Side-chain changes in a minibinder against the toxin RelE

The surface this binder covers on RelE, an addiction module toxin from Bacillota, consists of several strands flanked by a helix near each end of the chain, with loops at the rim. The binder, a 67-residue helical protein, lays its second and third helices across it. All structures and binding effects here are model predictions, and experiments might show something different.

Target sequence: MTRAFIQTAEFSRNWDRLGFDDEDLRLLELDIMKHPDKYPVMQGTGGLRKARVALENKGKSGGARVCYVDFVFAETVYLITVFGKKEKANLSKEERNNIKKVIEALKKSLGGE

Starting binder sequence: EEEEEIEEALEEFRGLSREEKFHYLLKKLARILDFAEYYDSGSDEEGEFIRANFRVLEAMLEVFEAQ

Computed backbone of the complex, before any changes:
């Protein structure tokens, strides 16, 4: 099953800033298409997934984290943002629920048409 | 004052097409997630900024779902 991949401006800027190129993006997209359940959903978010992408080939240690949502019914993945190894503070349960509300509303919009 | 700022953002949001609204919500979410990366700088101001943005986002969702 194929997927369309759509980037936010935030993702595009951060991807470039971290030193990733179009081939790196192609490999990520192929990996997501081939293994749609590989990367875990952040608990309580209703579908926000976090993938790890290696930075070793860019002369940096650790990895980057890509946040994305896979709207399976619509065959579309939105690449939301990406950031370096620094682990952000845990989002509260309320914040995770707010993300869930956003994702569920967007999913309904795509699937309810 | 905060409610006034929310209403100003909603007024602009209501004027967007449905497709524009969809992408605006994604953009807003992405910005919140980017700022959350810096949350452990320990600033209460950063935490309050994140919460305020979620309140705006929730109000926009109500408009979006009412269409």
């Amino acid at each position: 099953m194929t997927r369309a991949f759509i980037q936010t401006a935030e993702f595009s800027r951060n991807w470039d800033r971290l030193g990733f190129d179009d081939e790196d993006l192609r490999l990520l997209e192929l990996d997501i298409m081939k293994h749609p359940d590989k990367y875990p959903v952040m608990q309580g978010t209703g579908g926000l997934r976090k993938a790890r992408v290696a930075l070793e080939n860019k002369g940096k240690s650790g990895g980057a984290r890509v946040c994305y949502v896979d709207f399976v019914f619509a065959e579309t993945v939105y690449l939301i943002t990406v950031f370096g190894k620094k682990e952000k503070a845990n989002l509260s349960k309320e914040e995770r629920n707010n993300i869930k509300k956003v994702i569920e509303a967007l999913k309904k919009s795509l699937g309810g048409e | 004052e905060e409610e006034e700022e929310i209403e100003e953002a909603l007024e602009e949001f209501r004027g967007l097409s449905r497709e524009e609204k969809f992408h605006y919500l994604l953009k807003k979410l992405a910005r919140i997630l980017d700022f959350a990366e810096y949350y452990d700088s320990g600033s209460d101001e950063e935490g309050e900024f994140i919460r305020a943005n979620f309140r705006v986002l929730e109000a926009m969702l109500e408009v979006f779902e009412a269409q």

Each variant is made from, and compared with, the parent sequence, meaning the best design up to that point. Edits are always in the binder, and target residues are identified as such.

The first variant combines K27H and A30V in helix 2. K27 grazes target E10, while A30 sits against target T8, E10 and I80. The predicted interaction is greatly weakened, and the binder cannot be placed with confidence. Branched valine may be too wide for the space alanine occupies, though histidine could contribute.

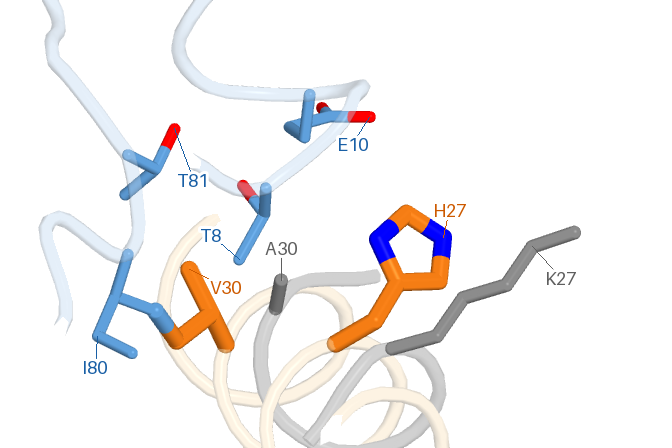
A30V and K27H near target T8, E10, I80 and T81, with old side chains in gray, new ones in orange and target residues in blue. Each close-up shows one of several predicted models, with close polar atoms joined by dashes; a bond that most other predictions lack is treated as absent in the text.

A30D changes the same alanine, and E58D shortens a helix 3 glutamate that forms a salt bridge with target K101. Introducing the pair sharply lowers predicted affinity, leaving no reliable docked structure. Aspartate at 30 would bring a negative charge close to target E10 and the nonpolar I80, a plausible cause.

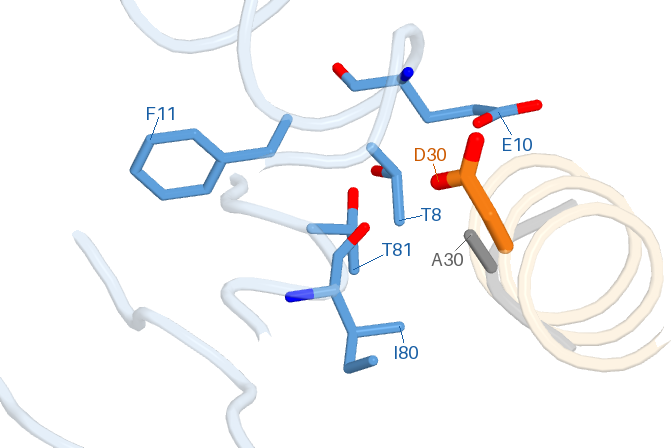
A30D, laid onto the earlier design's pose, near target T8, E10, I80 and T81.

F64E and E65K alter the end of helix 3, where F64 lies against target A105, L106 and S109, and E65 touches target A105. This variant is thought to leave the binder less able to bind. Neither new residue holds a lasting contact, and gains elsewhere, including a hydrogen bond from binder R18 to the target S109 backbone, do not compensate. Losing the ring's cover over a largely nonpolar patch probably matters.

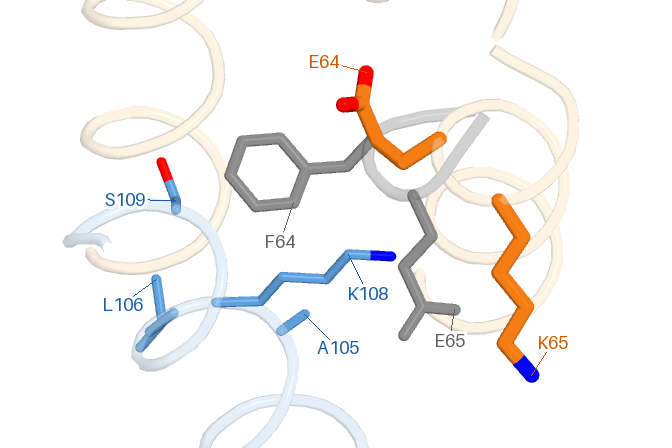
F64E and E65K beside target A105, L106, K108 and S109.

Next, A30F puts a ring in place of the alanine facing target T8, E10 and I80, and F54Y adds a hydroxyl to the helix 3 ring resting on target E95, N98 and I99. According to the prediction, the variant binds far worse than the parent sequence. F30 meets target E10 and T81 instead, and Y54 trades target I99 for E94. Both lose an isoleucine contact, suggesting that neither settles in as closely.

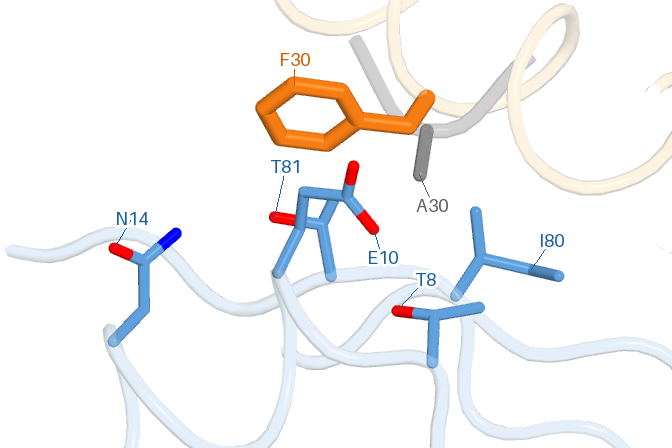
A30F among target T8, E10, N14, I80 and T81.

F22I replaces a helix 2 ring touching target Y78, L106 and L110, and L61E replaces a helix 3 leucine touching target K101, V102 and A105. The modelled interaction is preserved. I22 keeps both target leucines, and E61 keeps target K101 and V102. Among other shifts, binder E58 loses its salt bridge and binder R18 gains a hydrogen bond to target S109. Isoleucine seems to supply enough nonpolar surface, while a glutamate at 61 may be accommodated by the nearby lysine.

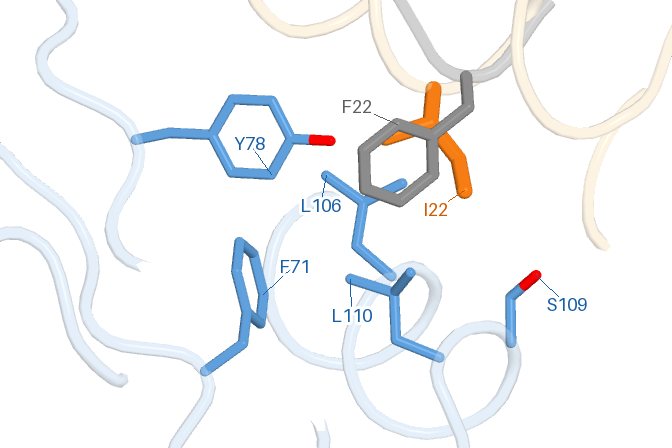
F22I near target F71, Y78, L106 and L110.

R18Y changes a helix 2 arginine that only brushes target S109, and F22E puts an acid where the ring meets target Y78, L106 and L110. Introducing them greatly lowers expected affinity, and no dependable binding arrangement emerges. Burying a charge against leucines is costly, which makes F22E the likelier cause.

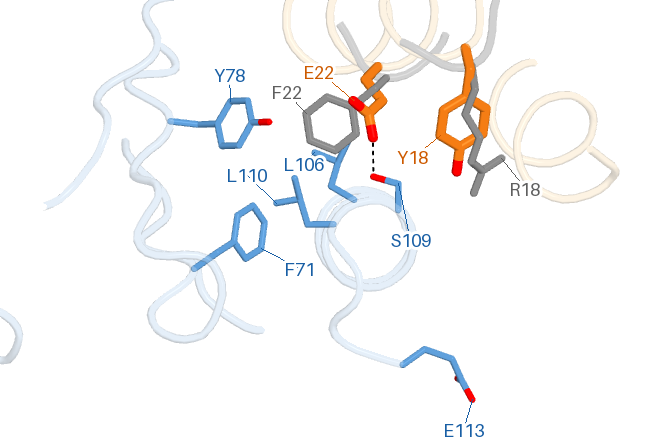
F22E and R18Y near target Y78, L106, S109 and L110.

L29H and D34G both fall in helix 2, where L29 lightly touches target I99 and V102, and D34 hydrogen-bonds to target T81. The binder is thought to become much less able to bind, and its position is uncertain. Histidine brings polarity to a nonpolar spot, while glycine removes a hydrogen-bonding group and can loosen a helix. Either could be responsible.

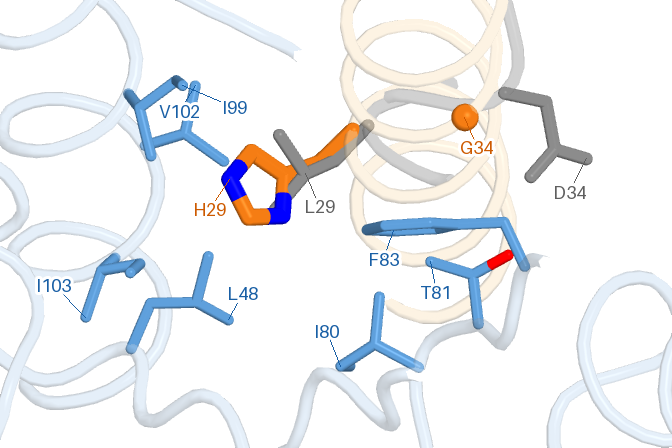
L29H and D34G near target I80, T81, I99 and V102.

L29Q revisits the leucine near target I99 and V102, while F64Y adds a hydroxyl to the ring on target A105, L106 and S109. This variant is predicted to bind far worse than the parent sequence, again without a trustworthy placement. Both edits add polar groups to nonpolar contacts. Despite its light touch on the target, L29 may also help hold the binder's own helices together.

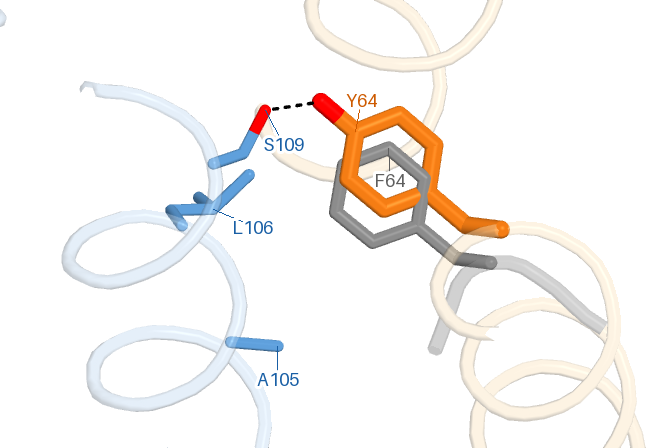
F64Y beside target A105, L106 and S109.

K27R keeps the positive charge at the edge of target E10, and A30S adds a hydroxyl to the alanine against target T8, E10 and I80. The computed interaction stays about the same. R27 remains a marginal contact, while S30 retains alanine's neighbors and hydrogen-bonds to target T8 and the backbone of I80. Serine is evidently small enough, and its new bonds may just repay the cost of taking its hydroxyl out of water.

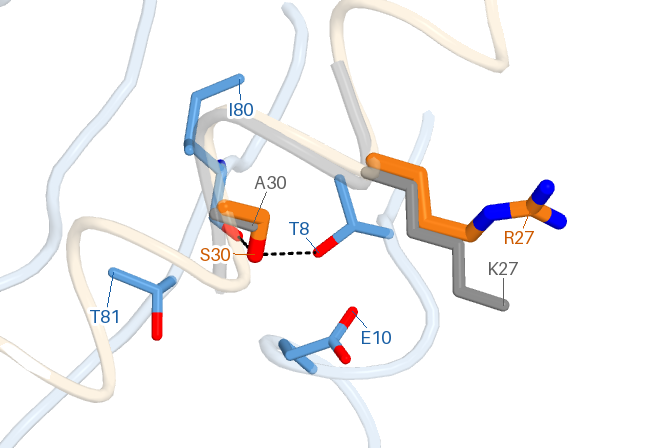
A30S and K27R near target T8, E10, I80 and T81.

L33D replaces a helix 2 leucine resting on target L48, and I50R replaces a helix 3 isoleucine that skims target E95. Together they sharply lower predicted affinity. D33 touches target T81 instead of L48, and binder F54 loses target I99, although R50 forms a salt bridge with target E95. That ion pair probably cannot make up for placing a charge in hydrophobic surroundings at 33.

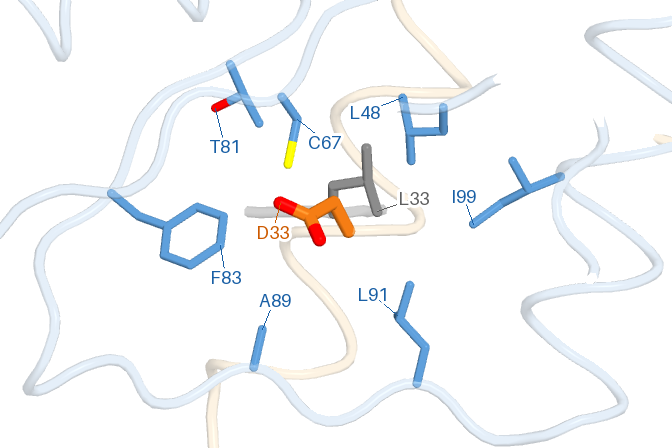
L33D among target L48, C67, T81, L91 and I99.

Y39H changes a loop residue with no persistent target contact, and F54W enlarges the ring on target E95, N98 and I99. The variant is thought to leave the binder just as able to bind. H39 stays clear of the target, W54 keeps target N98 and I99, and binder L33 eases away from target L48. There appears to be room for tryptophan, but no clear benefit.

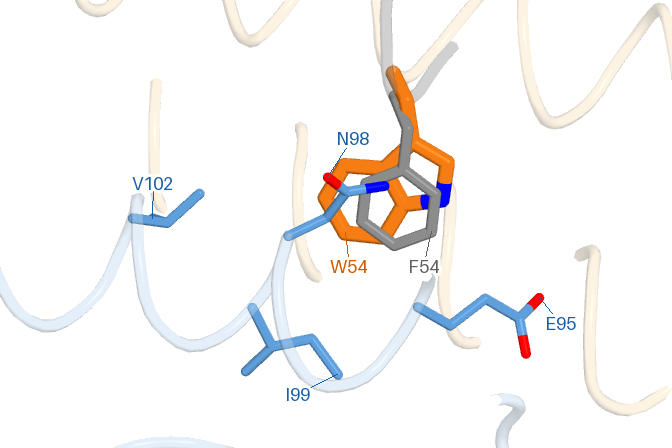
F54W beside target E95, N98, I99 and V102.

F54W, at the same site over target E95, N98 and I99, is now paired with E37Q, which neutralizes a helix 2 glutamate lying against target F83. According to the prediction, this variant binds better than the parent sequence, and both edits are carried forward. Q37 keeps target F83 and also reaches E87, while W54 and L33 behave as in the previous variant. Since F54W brought no gain there, E37Q is the likelier source, perhaps because an amide avoids repulsion from target E87.

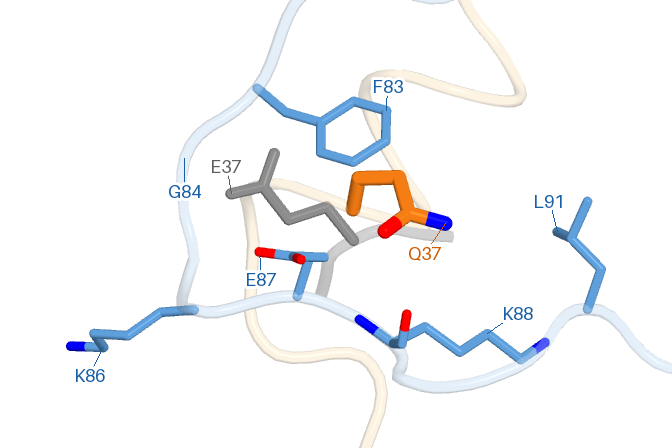
E37Q near target F83, K86, E87 and K88.

In the new parent sequence, L33 loosely borders target L48, I80, T81, L91 and I99, and Y38, further along helix 2, has no stable contact. With L33V and Y38V, the predicted interaction is weakened. V33 nevertheless sits against target L48 and I99, V38 grazes target K88, and binder L29 draws closer to target I99 and V102. These contacts do not explain the loss, though valine's poorer fit in helices might.

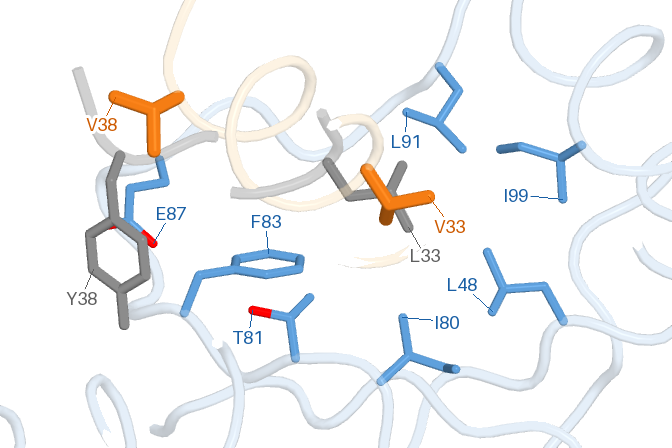
L33V and Y38V near target L48, F83, E87 and I99.

L29N alters the leucine near target I99 and V102, and Y39L the loop tyrosine that stays off the target. Introducing them greatly lowers modelled affinity, with no convincing docked structure. All three polar replacements at 29 coincide with large losses, which suggests a need for a nonpolar residue, although none is tested alone.

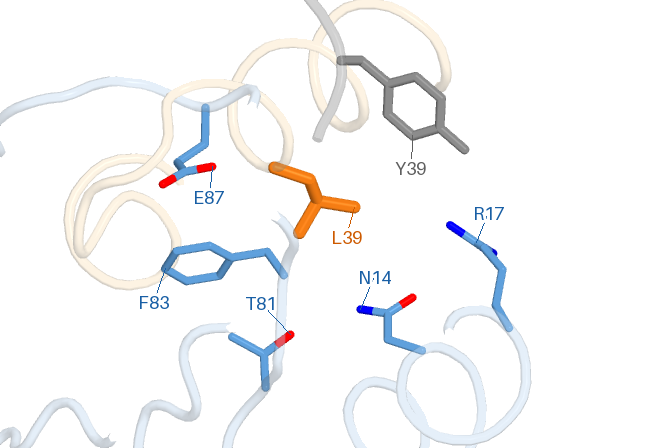
Y39L, laid onto the earlier design's pose, with target N14, R17, F83 and E87.

F22Q and F64R replace the two rings that share target L106, with F22 also touching target Y78 and L110, and F64 target A105 and S109. The binder is expected to be far less able to bind, and cannot be reliably positioned. The pair probably strips this hydrophobic patch of its cover from both sides.

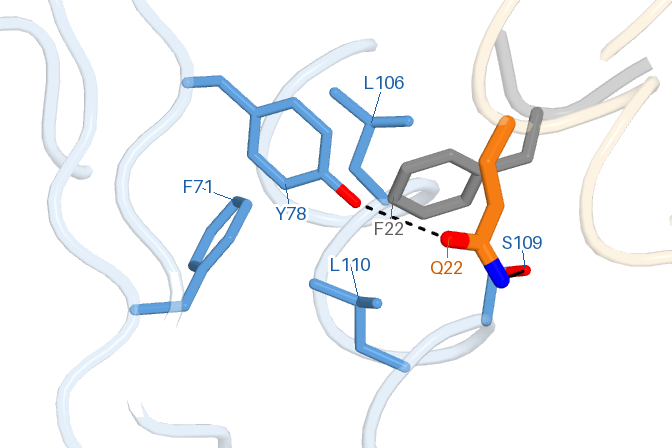
F22Q near target F71, Y78, L106 and L110.

D34S shortens an aspartate that now hydrogen-bonds to target N14, and Y38V again replaces the tyrosine with no stable contact. The variant is predicted to bind much like the parent sequence. S34 hydrogen-bonds to target E10 and T81, so a hydroxyl seems an adequate substitute. V38 makes no lasting contact, and its tolerance here points to L33V as the cause of the earlier loss.

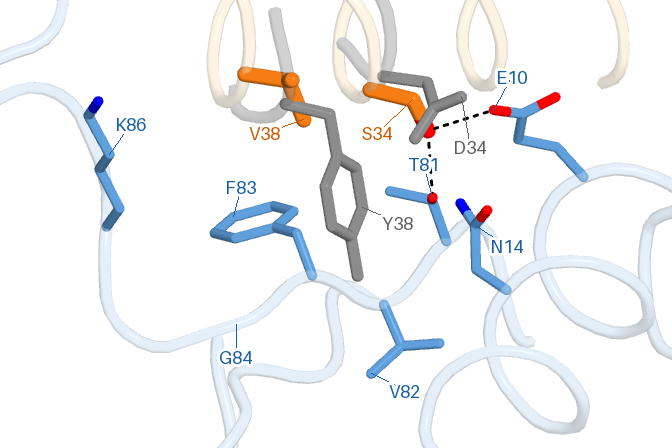
D34S and Y38V near target E10, N14, T81 and F83.

A30G removes the methyl group facing target T8, E10 and I80, and D34T replaces the aspartate bonded to target N14. The predicted interaction is strengthened, and this becomes the parent sequence. T34 hydrogen-bonds to target E10, N14 and T81, while G30 only skims target E10, I80 and T81. Binder K27 gains target A9, and binder F64 loses target A105. Glycine may let the helix settle closer while threonine links the polar groups without repelling target E10, but the two contributions cannot be separated.

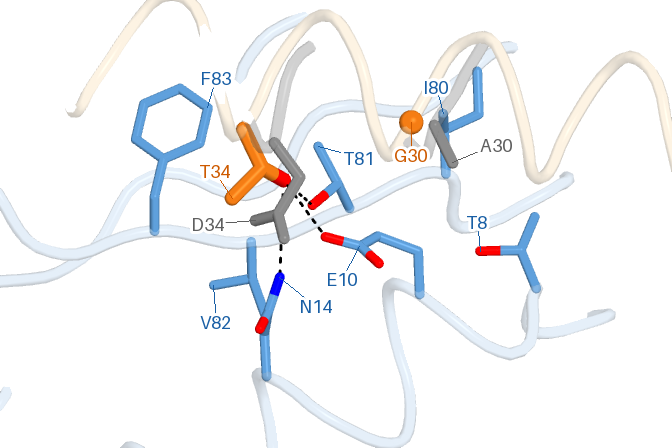
D34T and A30G near target E10, N14, I80 and T81.

Q37A trims the glutamine on target F83, and F64L replaces the ring on target L106 and S109. Introducing both sharply lowers computed affinity. A37 still touches target F83, but L64 makes no sustained contact. Leucine may lack the reach needed at 64, although losing the amide at 37 could also matter.

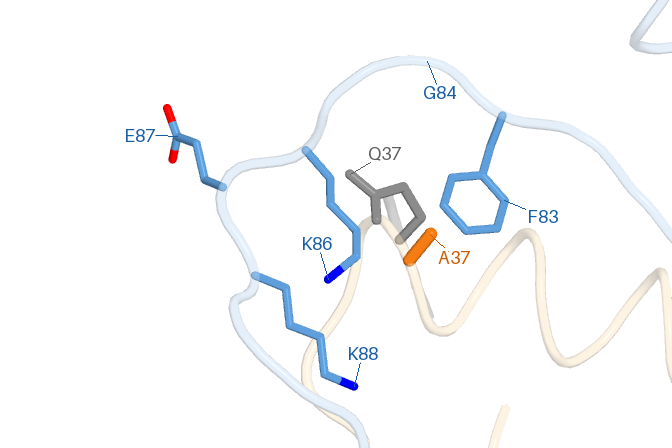
Q37A near target F83, K86, E87 and K88.

E19R reverses a charge early in helix 2, and Y39H changes the loop tyrosine; neither old residue consistently touches the target. The binder is thought to remain just as able to bind. Both new side chains also stay clear, which probably explains the indifference. Elsewhere, binder H23 gains a hydrogen bond to target Y78 and binder L25 loses target L106.

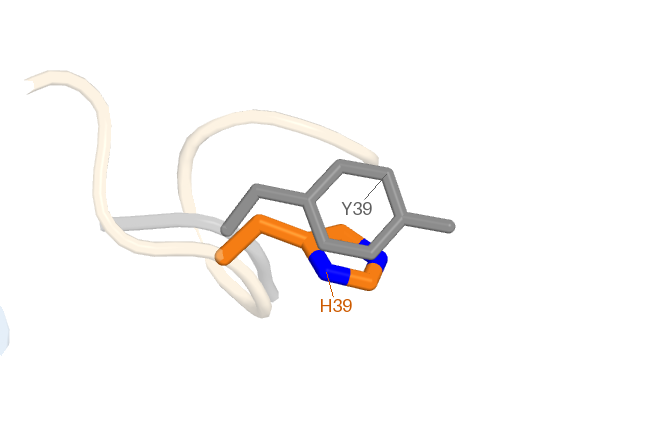
Y39H, with no target residue close enough to be drawn.

The best design overall carries A30G, D34T, E37Q and F54W. It is predicted to bind better than the starting design, and its interface is modelled with confidence.

Final binder sequence: EEEEEIEEALEEFRGLSREEKFHYLLKKLGRILTFAQYYDSGSDEEGEFIRANWRVLEAMLEVFEAQ

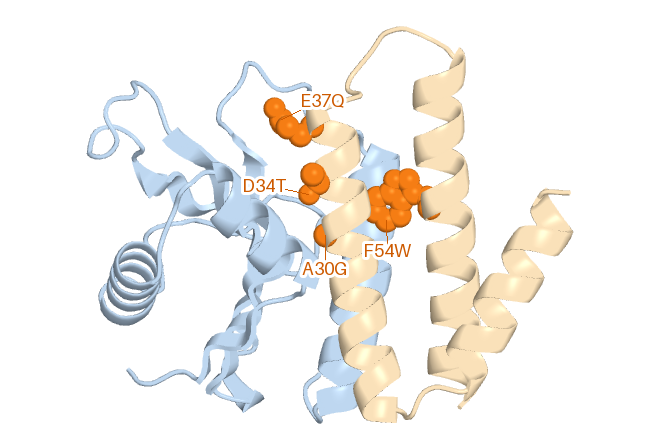
The whole final complex, with the target in pale blue, the binder in pale orange and side chains that differ from the start as orange spheres.

The predictions favor a binder that covers this target's hydrophobic surface with nonpolar side chains. Binder F22, L25, L26 and F64 surround target L106, while L33, W54, L57 and L61 cover the stretch around target L91, I99 and V102. Position 22 accepts phenylalanine or isoleucine, and 54 phenylalanine or tryptophan. Leucine is best kept at 29 and 33, and phenylalanine at 64, where every replacement accompanies a predicted loss.

Opposite target T8, E10 and I80, the predictions favor a very small residue at binder position 30: glycine, alanine or serine. The preferred combination is glycine there with threonine at 34, bonding to target E10, N14 and T81, and a neutral glutamine at 37 against target F83. Binder R31 also forms a salt bridge with target E10, though it lies near the like charge of target R13. Binder positions 19, 38 and 61 tolerate the changes tried, and 39 accepts histidine.

Since the edits come in pairs, these preferences are inferences. They argue against bulk or charge at 30, polar residues at 22, 29, 33 and 64, and giving up hydrophobic contact for a salt bridge at the rim.